The binder covers a surface of ribosomal protein S18-alanine N-acetyltransferase, from Gammaproteobacteria, where strands, helices and loops present aromatic and aliphatic side chains among charged ones.

The target sequence is: MKNKIIFSKITDQDWPQIMAIEQQAYPNPWPLKIMLDCQQAGYQCIKGCYESSPQTILCYAFLMIGFEESNLLNISVNPNYQRQSIASQLLYRLLLISRINHAKQMWLEVRESNQPAIAMYEKHGFRRIGLRKNYYQYTTKHGTQVKEHAILMSKSIV

The binder is a nanobody of 122 residues, which starts as: EVQLLESGGGEVQPGGSLRLSCAASGFTFSSSHMSWYRQAPGKQREWVSTIWPEGRTNYAESVKGRFTISRDNAKNTLYLQMSSLRAEDTAVYYCAKDSPSAHGVWGAADSWGQGTLVTVKP

This is the structural model for those sequences.
Amino acid sequence: MKNKIIFSKITDQDWPQIMAIEQQAYPNPWPLKIMLDCQQAGYQCIKGCYESSPQTILCYAFLMIGFEESNLLNISVNPNYQRQSIASQLLYRLLLISRINHAKQMWLEVRESNQPAIAMYEKHGFRRIGLRKNYYQYTTKHGTQVKEHAILMSKSIV
Amino acid sequence: EVQLLESGGGEVQPGGSLRLSCAASGFTFSSSHMSWYRQAPGKQREWVSTIWPEGRTNYAESVKGRFTISRDNAKNTLYLQMSSLRAEDTAVYYCAKDSPSAHGVWGAADSWGQGTLVTVKP
Repeated sequence: MKNKIIFSKITDQDWPQIMAIEQQAYPNPWPLKIMLDCQQAGYQCIKGCYESSPQTILCYAFLMIGFEESNLLNISVNPNYQRQSIASQLLYRLLLISRINHAKQMWLEVRESNQPAIAMYEKHGFRRIGLRKNYYQYTTKHGTQVKEHAILMSKSIV
Repeated sequence: EVQLLESGGGEVQPGGSLRLSCAASGFTFSSSHMSWYRQAPGKQREWVSTIWPEGRTNYAESVKGRFTISRDNAKNTLYLQMSSLRAEDTAVYYCAKDSPSAHGVWGAADSWGQGTLVTVKP
């Protein structure tokens, strides 16, 4: 029997685990303040857990619902698990949430260098809309400022 | 240092109009996502509207058709034109800058102004 993923709202008890995942997964993680601001602003703050292990966070996402559009702000998978299947299931859930909330299009930005994420988005019907030059900026552990382009992508939701 | 200073709040009758302004400095305004948020007494802060660098805009359903967000990149100024105001629009309105830099996704606000109070008389 396959282990089912249950999606639910992020609660206050989840933040320590989410921050640990964020810090492990990225060299320039979102600070907790940004995540709390999303929750306070009423964004969709969603986590995924296996039904058999409801205390272990597999993945999470932050989704802004506007008028007839949604914006995927962050989608992250615990690096200790297989990312591709979990990310696809979470993305499908976010598309359903968007449709139920009357969004006709979902928008996102993704690093140009993140080919696995771009491929996953394209498999789910996202199209490249444009390029945001030097949209991402971070400092390496050696102190070098790095700037990267973002690809703007969108998907029509029927 | 990022600085955001809201102005233009005040008292208004139901159905009235106000224009909020936000003077911005300390960052590259023209390439930033800029947003308005509001917080009524005793309530959570809520997103109102966003304008993207290329000029795309979006609005919370509760204000769509009544509020218009705009920006003047030459003056580093964000605006919110509010019309058809209702009692439920009474709140402190905050200008906010999103930061794309942390981990590479467009995020919620990472810097806020001090806010400007809008009161719509009951």

All structures and binding effects described here are computed estimates, and none has been tested in the laboratory. Each candidate is made from the current lead, the best design so far, and compared with it.

The first candidate has phenylalanine in place of Asn58, a residue in the binder's CDR2 loop that rests against target Gly66 and hydrogen-bonds to Glu69 and the Phe67 backbone. Introducing it raises the predicted affinity, and this variant becomes the current lead. The ring gives up those bonds to lie against target Glu69 and Trp107, while binder Trp52 gains contact with target Trp107 and Leu152, and binder His33 bonds to target Glu109. Burying nonpolar surface around Trp107 probably outweighs the lost polar contacts.

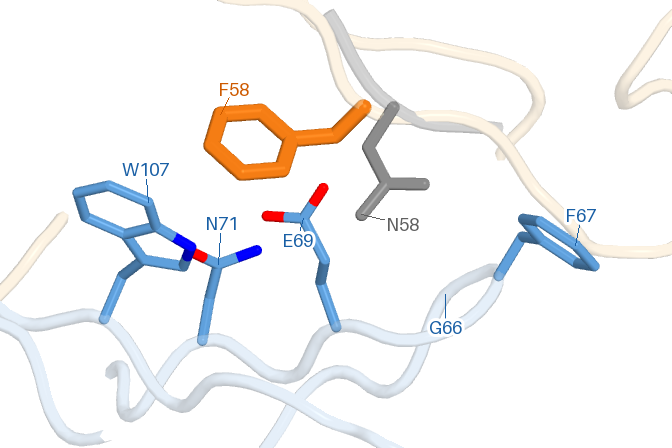
Phenylalanine (new, orange) in place of Asn58 (old, gray), with target Gly66, Phe67, Glu69 and Trp107 in blue. Throughout, dashed lines are the polar contacts of just the one model drawn; the text counts only contacts that most of the models share.

Next come asparagine in place of Pro53, which grazes target Arg132 from CDR2, and threonine in place of Val105, which meets target Leu73 from CDR3. This variant will presumably bind much more weakly than the current lead. Both new residues keep those contacts, but binder Glu54 loses its salt bridge to Arg132. Proline may hold the loop in shape for that bridge, or a hydroxyl may be unwelcome beside leucine; the pair cannot separate these explanations.

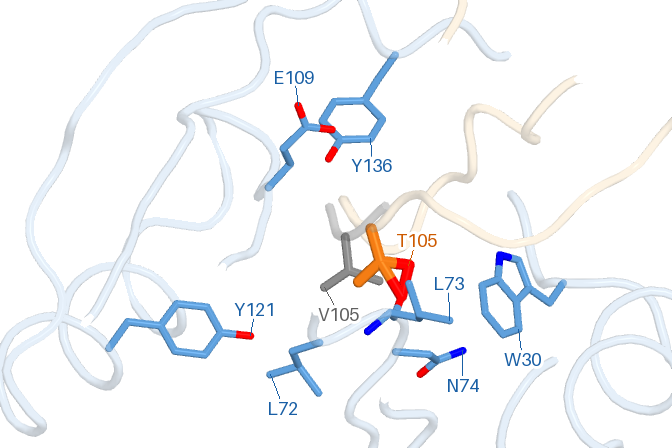
Threonine in place of Val105, with target Leu73, Asn74 and Glu109.

Glycine in place of Pro100 removes a CDR3 ring that leans on target Tyr135. Computed affinity turns out essentially unchanged, and proline stays. Glycine makes no lasting contact, which suggests that the proline's contact is worth little.

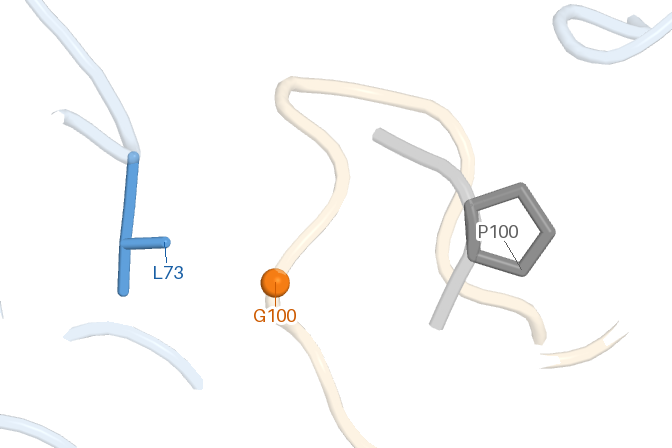
Glycine in place of Pro100, with the old binder laid onto the new pose and target Leu73 shown.

Another candidate combines arginine in place of Glu54, the CDR2 partner of target Arg132, with lysine in place of Gly107, which brushes target Trp30 and Tyr135 from CDR3. Its modelled binding falls far short of the current lead's, and no reliable pose emerges. Arginine facing arginine could repel, and lysine may not fit where glycine sits, but neither is tested alone.

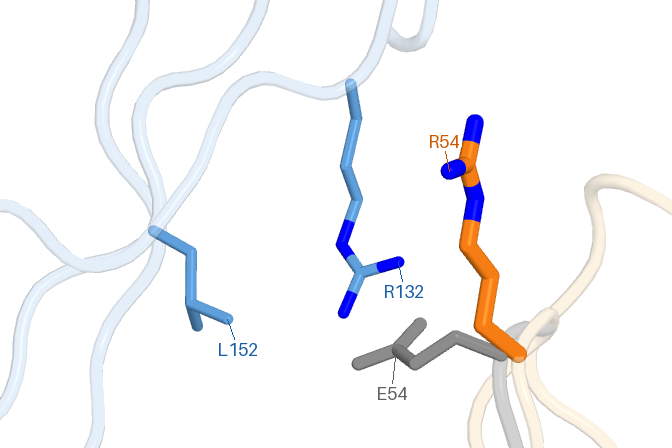
Arginine in place of Glu54, overlaid on the earlier design's pose, with target Arg132 and Leu152.

Phenylalanine in place of Ser31 enlarges a CDR1 residue that has no consistent contact with the target. According to the prediction, this variant binds far worse than the current lead. Its placement on the target is uncertain, and the contacts do not explain the loss.

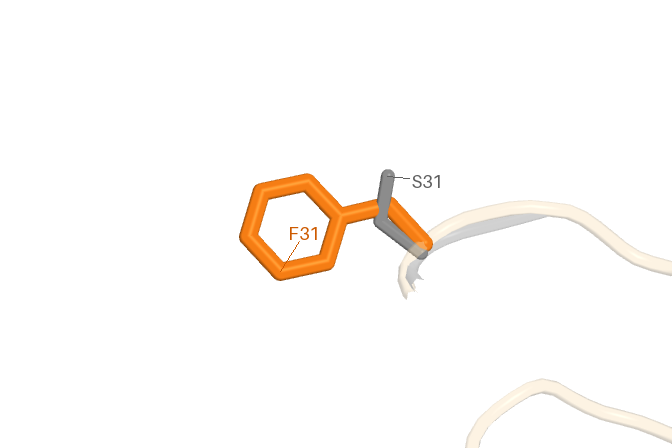
Phenylalanine in place of Ser31, overlaid on the earlier design's pose, with no target residue near enough to draw.

Valine in place of Phe58 removes the ring lying against target Glu69 and Trp107. This substitution is expected to yield a much looser binder, with no well-defined pose. Since phenylalanine improves on asparagine and valine cannot stand in for it, hydrophobicity alone seems insufficient: the site probably rewards a ring's reach and flat face.

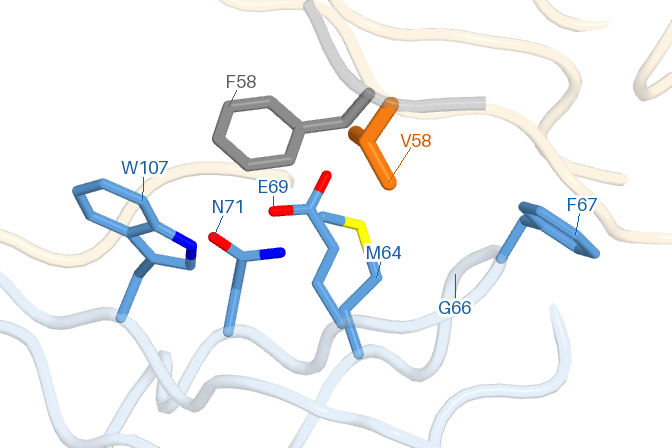
Valine in place of Phe58, with target Gly66, Glu69 and Trp107.

In CDR1, phenylalanine in place of His33 replaces a residue that hydrogen-bonds to target Glu109 and touches Arg132 and Tyr135. Introducing it sharply lowers the predicted affinity, leaving no dependable model of the complex. Phenylalanine is aromatic but lacks histidine's ring nitrogens, so it would likely leave the glutamate without a partner.

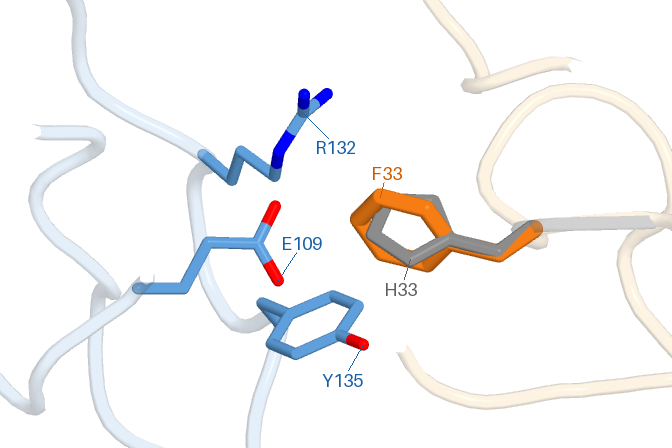
Phenylalanine in place of His33, overlaid on the earlier design's pose, with target Glu109, Arg132 and Tyr135.

The next candidate carries arginine in place of Thr57, a CDR2 residue without a stable target contact, and glycine in place of Ala108, which skims target Trp30, Ile34 and Cys38 from CDR3. Computed affinity turns out far lower. The contacts look as before and offer no explanation, although glycine might make the loop too flexible.

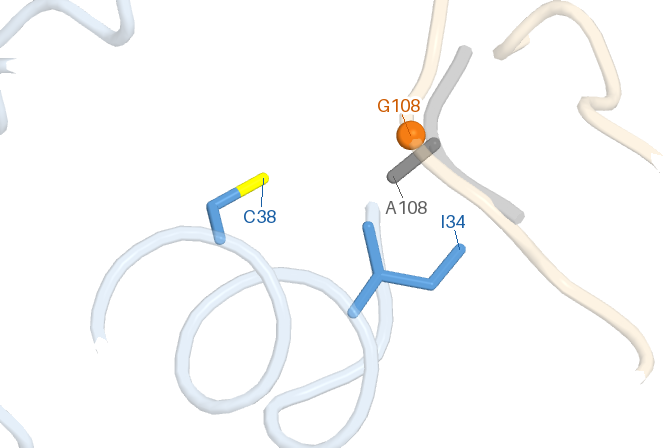
Glycine in place of Ala108, with target Ile34 and Cys38.

Valine in place of Glu54 changes only the residue that pairs with target Arg132. In modelled binding, this variant greatly underperforms the current lead, and its pose is unresolved. Valine cannot form a salt bridge. Together with the earlier candidate carrying arginine here, this suggests that the negative charge matters.

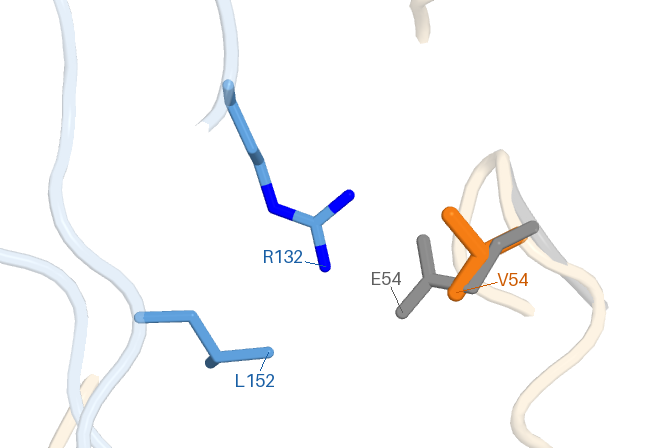
Valine in place of Glu54, overlaid on the earlier design's pose, with target Arg132 and Leu152.

Two CDR3 substitutions follow: isoleucine in place of His103 and phenylalanine in place of Trp106. The histidine hydrogen-bonds to target Glu22 and Asn74 and nestles against Tyr26 and Trp30, while the tryptophan covers target Met64, Asn71 and Leu73. The prediction has this variant binding far worse than the current lead, with no trustworthy pose. Lost hydrogen bonds, a smaller ring or both could be responsible.

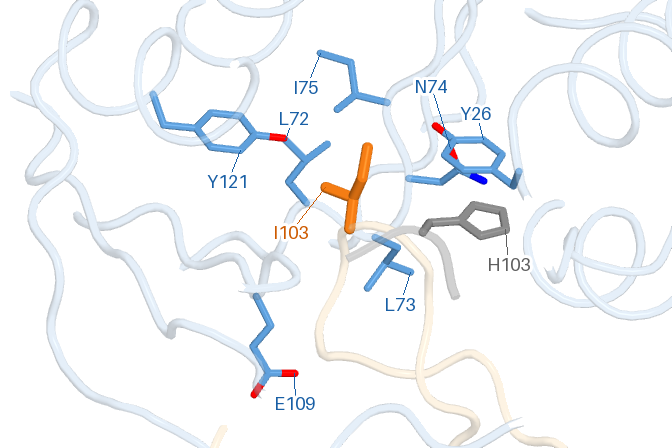
Isoleucine in place of His103, overlaid on the earlier design's pose, with target Tyr26, Leu73 and Asn74.

Tyrosine in place of Ala102 alters a CDR3 residue that touches target Asn28 and bonds through its backbone to Arg111. This substitution yields a much tighter predicted binder, which becomes the current lead. The ring settles against target Trp30, Pro31 and Ile34, a nonpolar patch that alanine is presumably too short to cover. The surrounding loop may contribute too: binder Asp98 now hydrogen-bonds to target Tyr135, and binder Pro100 and Ser101 to the backbone of target Gln137.

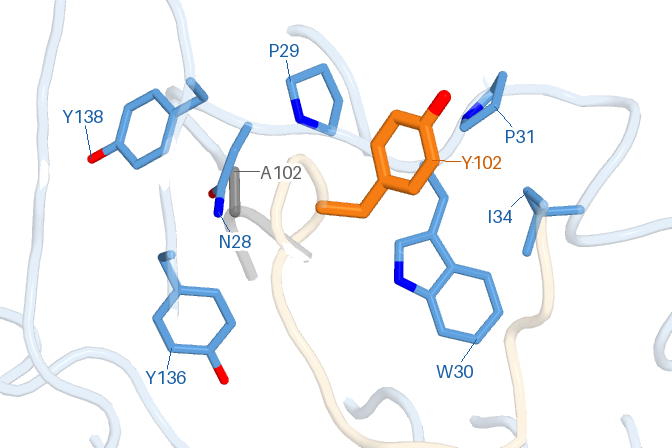
Tyrosine in place of Ala102, with target Asn28, Trp30, Pro31 and Ile34.

In the same loop come alanine in place of Asp98 and glycine in place of Pro100. The aspartate bonds to target Tyr135, while the proline leans on that ring and shares a backbone hydrogen bond with Gln137. Computed affinity turns out higher, and both substitutions are carried forward. Ala98 scarcely reaches Tyr135, but the backbone of binder Ser99 now bonds to it. Gly100 keeps the Gln137 bond, binder Ser101 loses its own, and binder Trp112 engages target Asp37. The loop may be settling more comfortably, though neither substitution can take the credit, since glycine alone was neutral in an earlier background.

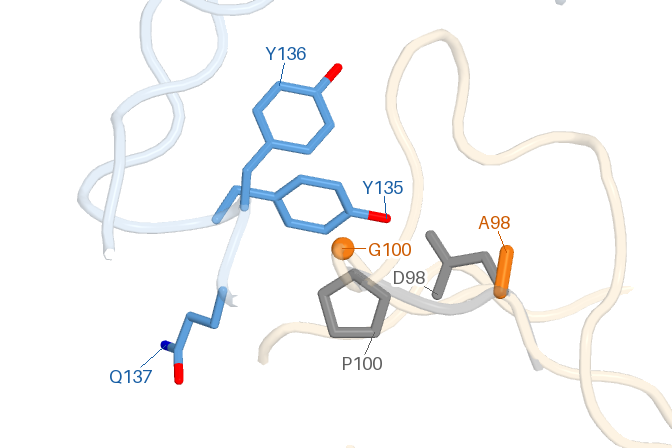
Alanine in place of Asp98 and glycine in place of Pro100, with target Tyr135, Tyr136 and Gln137.

Leucine in place of Tyr102 exchanges the ring on target Trp30, Pro31 and Ile34 for a branched aliphatic chain. This variant's modelled binding trails that of the current lead. Leucine reaches only Trp30, and binder Ser99 loses its bond to target Tyr135. A smaller hydrophobic group apparently covers too little of the patch.

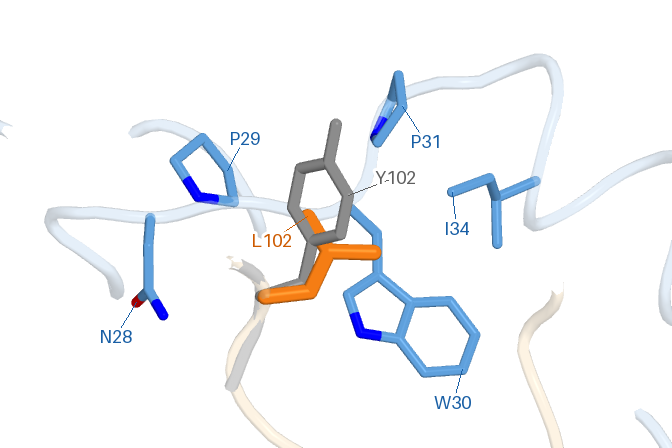
Leucine in place of Tyr102, with target Trp30, Pro31 and Ile34.

Asparagine in place of Gly100 adds a side chain where the binder's backbone pairs with that of target Gln137. According to the prediction, it binds about as well as the current lead, so glycine stays. Asparagine keeps the backbone bond and touches target Tyr135, and binder Ser101 regains its bond to Gln137. However, binder His103 parts from target Pro29, and binder Trp112 from target Asp37. The gains and losses plausibly cancel.

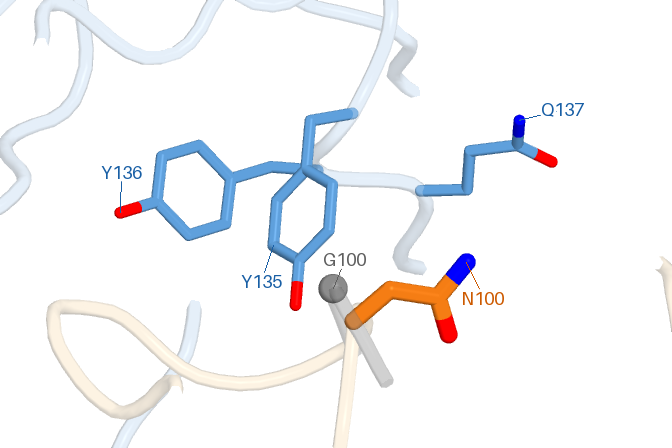
Asparagine in place of Gly100, with target Tyr135, Tyr136 and Gln137.

Arginine in place of Tyr102 puts a long, charged side chain at the position covering target Trp30, Pro31 and Ile34. It is expected to yield a looser binder, and tyrosine is retained. Arginine forms a salt bridge with target Glu22, hydrogen-bonds to Asn74 and Ser76, and lies along Tyr26, Asn28 and Trp30. Yet it leaves Pro31 and Ile34, and binder His33 and Ser99 lose hold of target Tyr135. New polar contacts, which require shedding water, probably do not repay those losses.

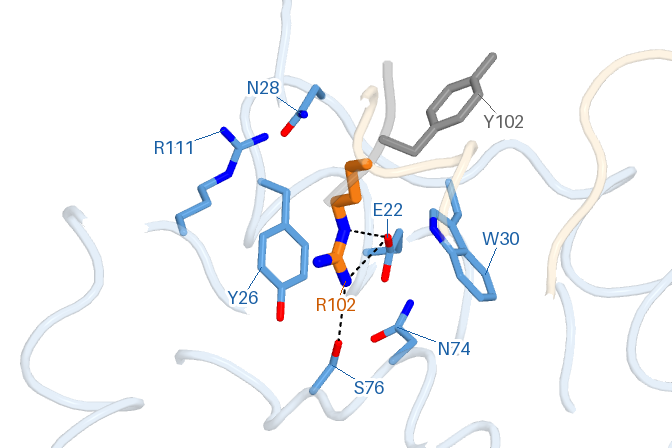
Arginine in place of Tyr102, with target Glu22, Trp30, Asn74 and Ser76.

The best design overall carries Phe58, Ala98, Gly100 and Tyr102. It is predicted to bind far better than the start, through a confidently modelled interface.

Its sequence is: EVQLLESGGGEVQPGGSLRLSCAASGFTFSSSHMSWYRQAPGKQREWVSTIWPEGRTFYAESVKGRFTISRDNAKNTLYLQMSSLRAEDTAVYYCAKASGSYHGVWGAADSWGQGTLVTVKP

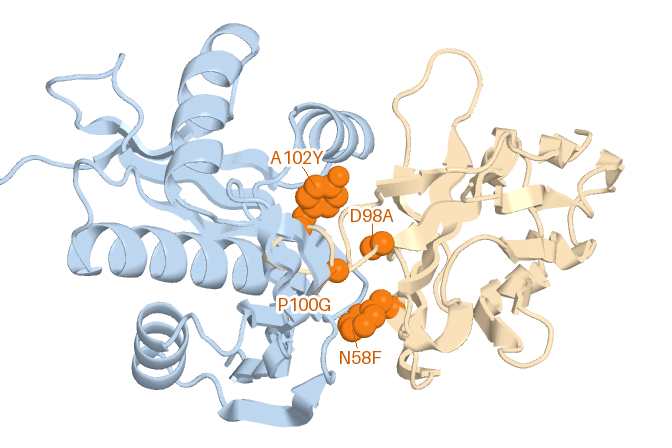
The final complex, with the target pale blue, the binder pale orange and side chains that differ from the start as orange spheres.

The predictions favor aromatic rings at two binder positions: phenylalanine at 58, against target Glu69 and Trp107, and tyrosine at 102, across target Trp30, Pro31 and Ile34. They also favor specific polar partners, with binder His33 facing target Glu109 and Tyr135, and binder Glu54 facing target Arg132. Position 100 pairs with the target through its backbone and tolerates proline, glycine or asparagine in the backgrounds tried, while alanine at 98 is favored in combination with Gly100.

Binder Pro53, Thr57, His103, Val105, Trp106, Gly107 and Ala108 seem best kept, although that evidence comes only from paired substitutions. Binder Trp52 and the framework residues Tyr37, Gln44, Arg45, Trp47 and Trp112 also line the modelled interface but are never varied. The predictions argue against replacing the rings at 58 and 102 with aliphatic groups, putting arginine at 102, making 33 or 54 nonpolar, and adding a bulky ring at 31.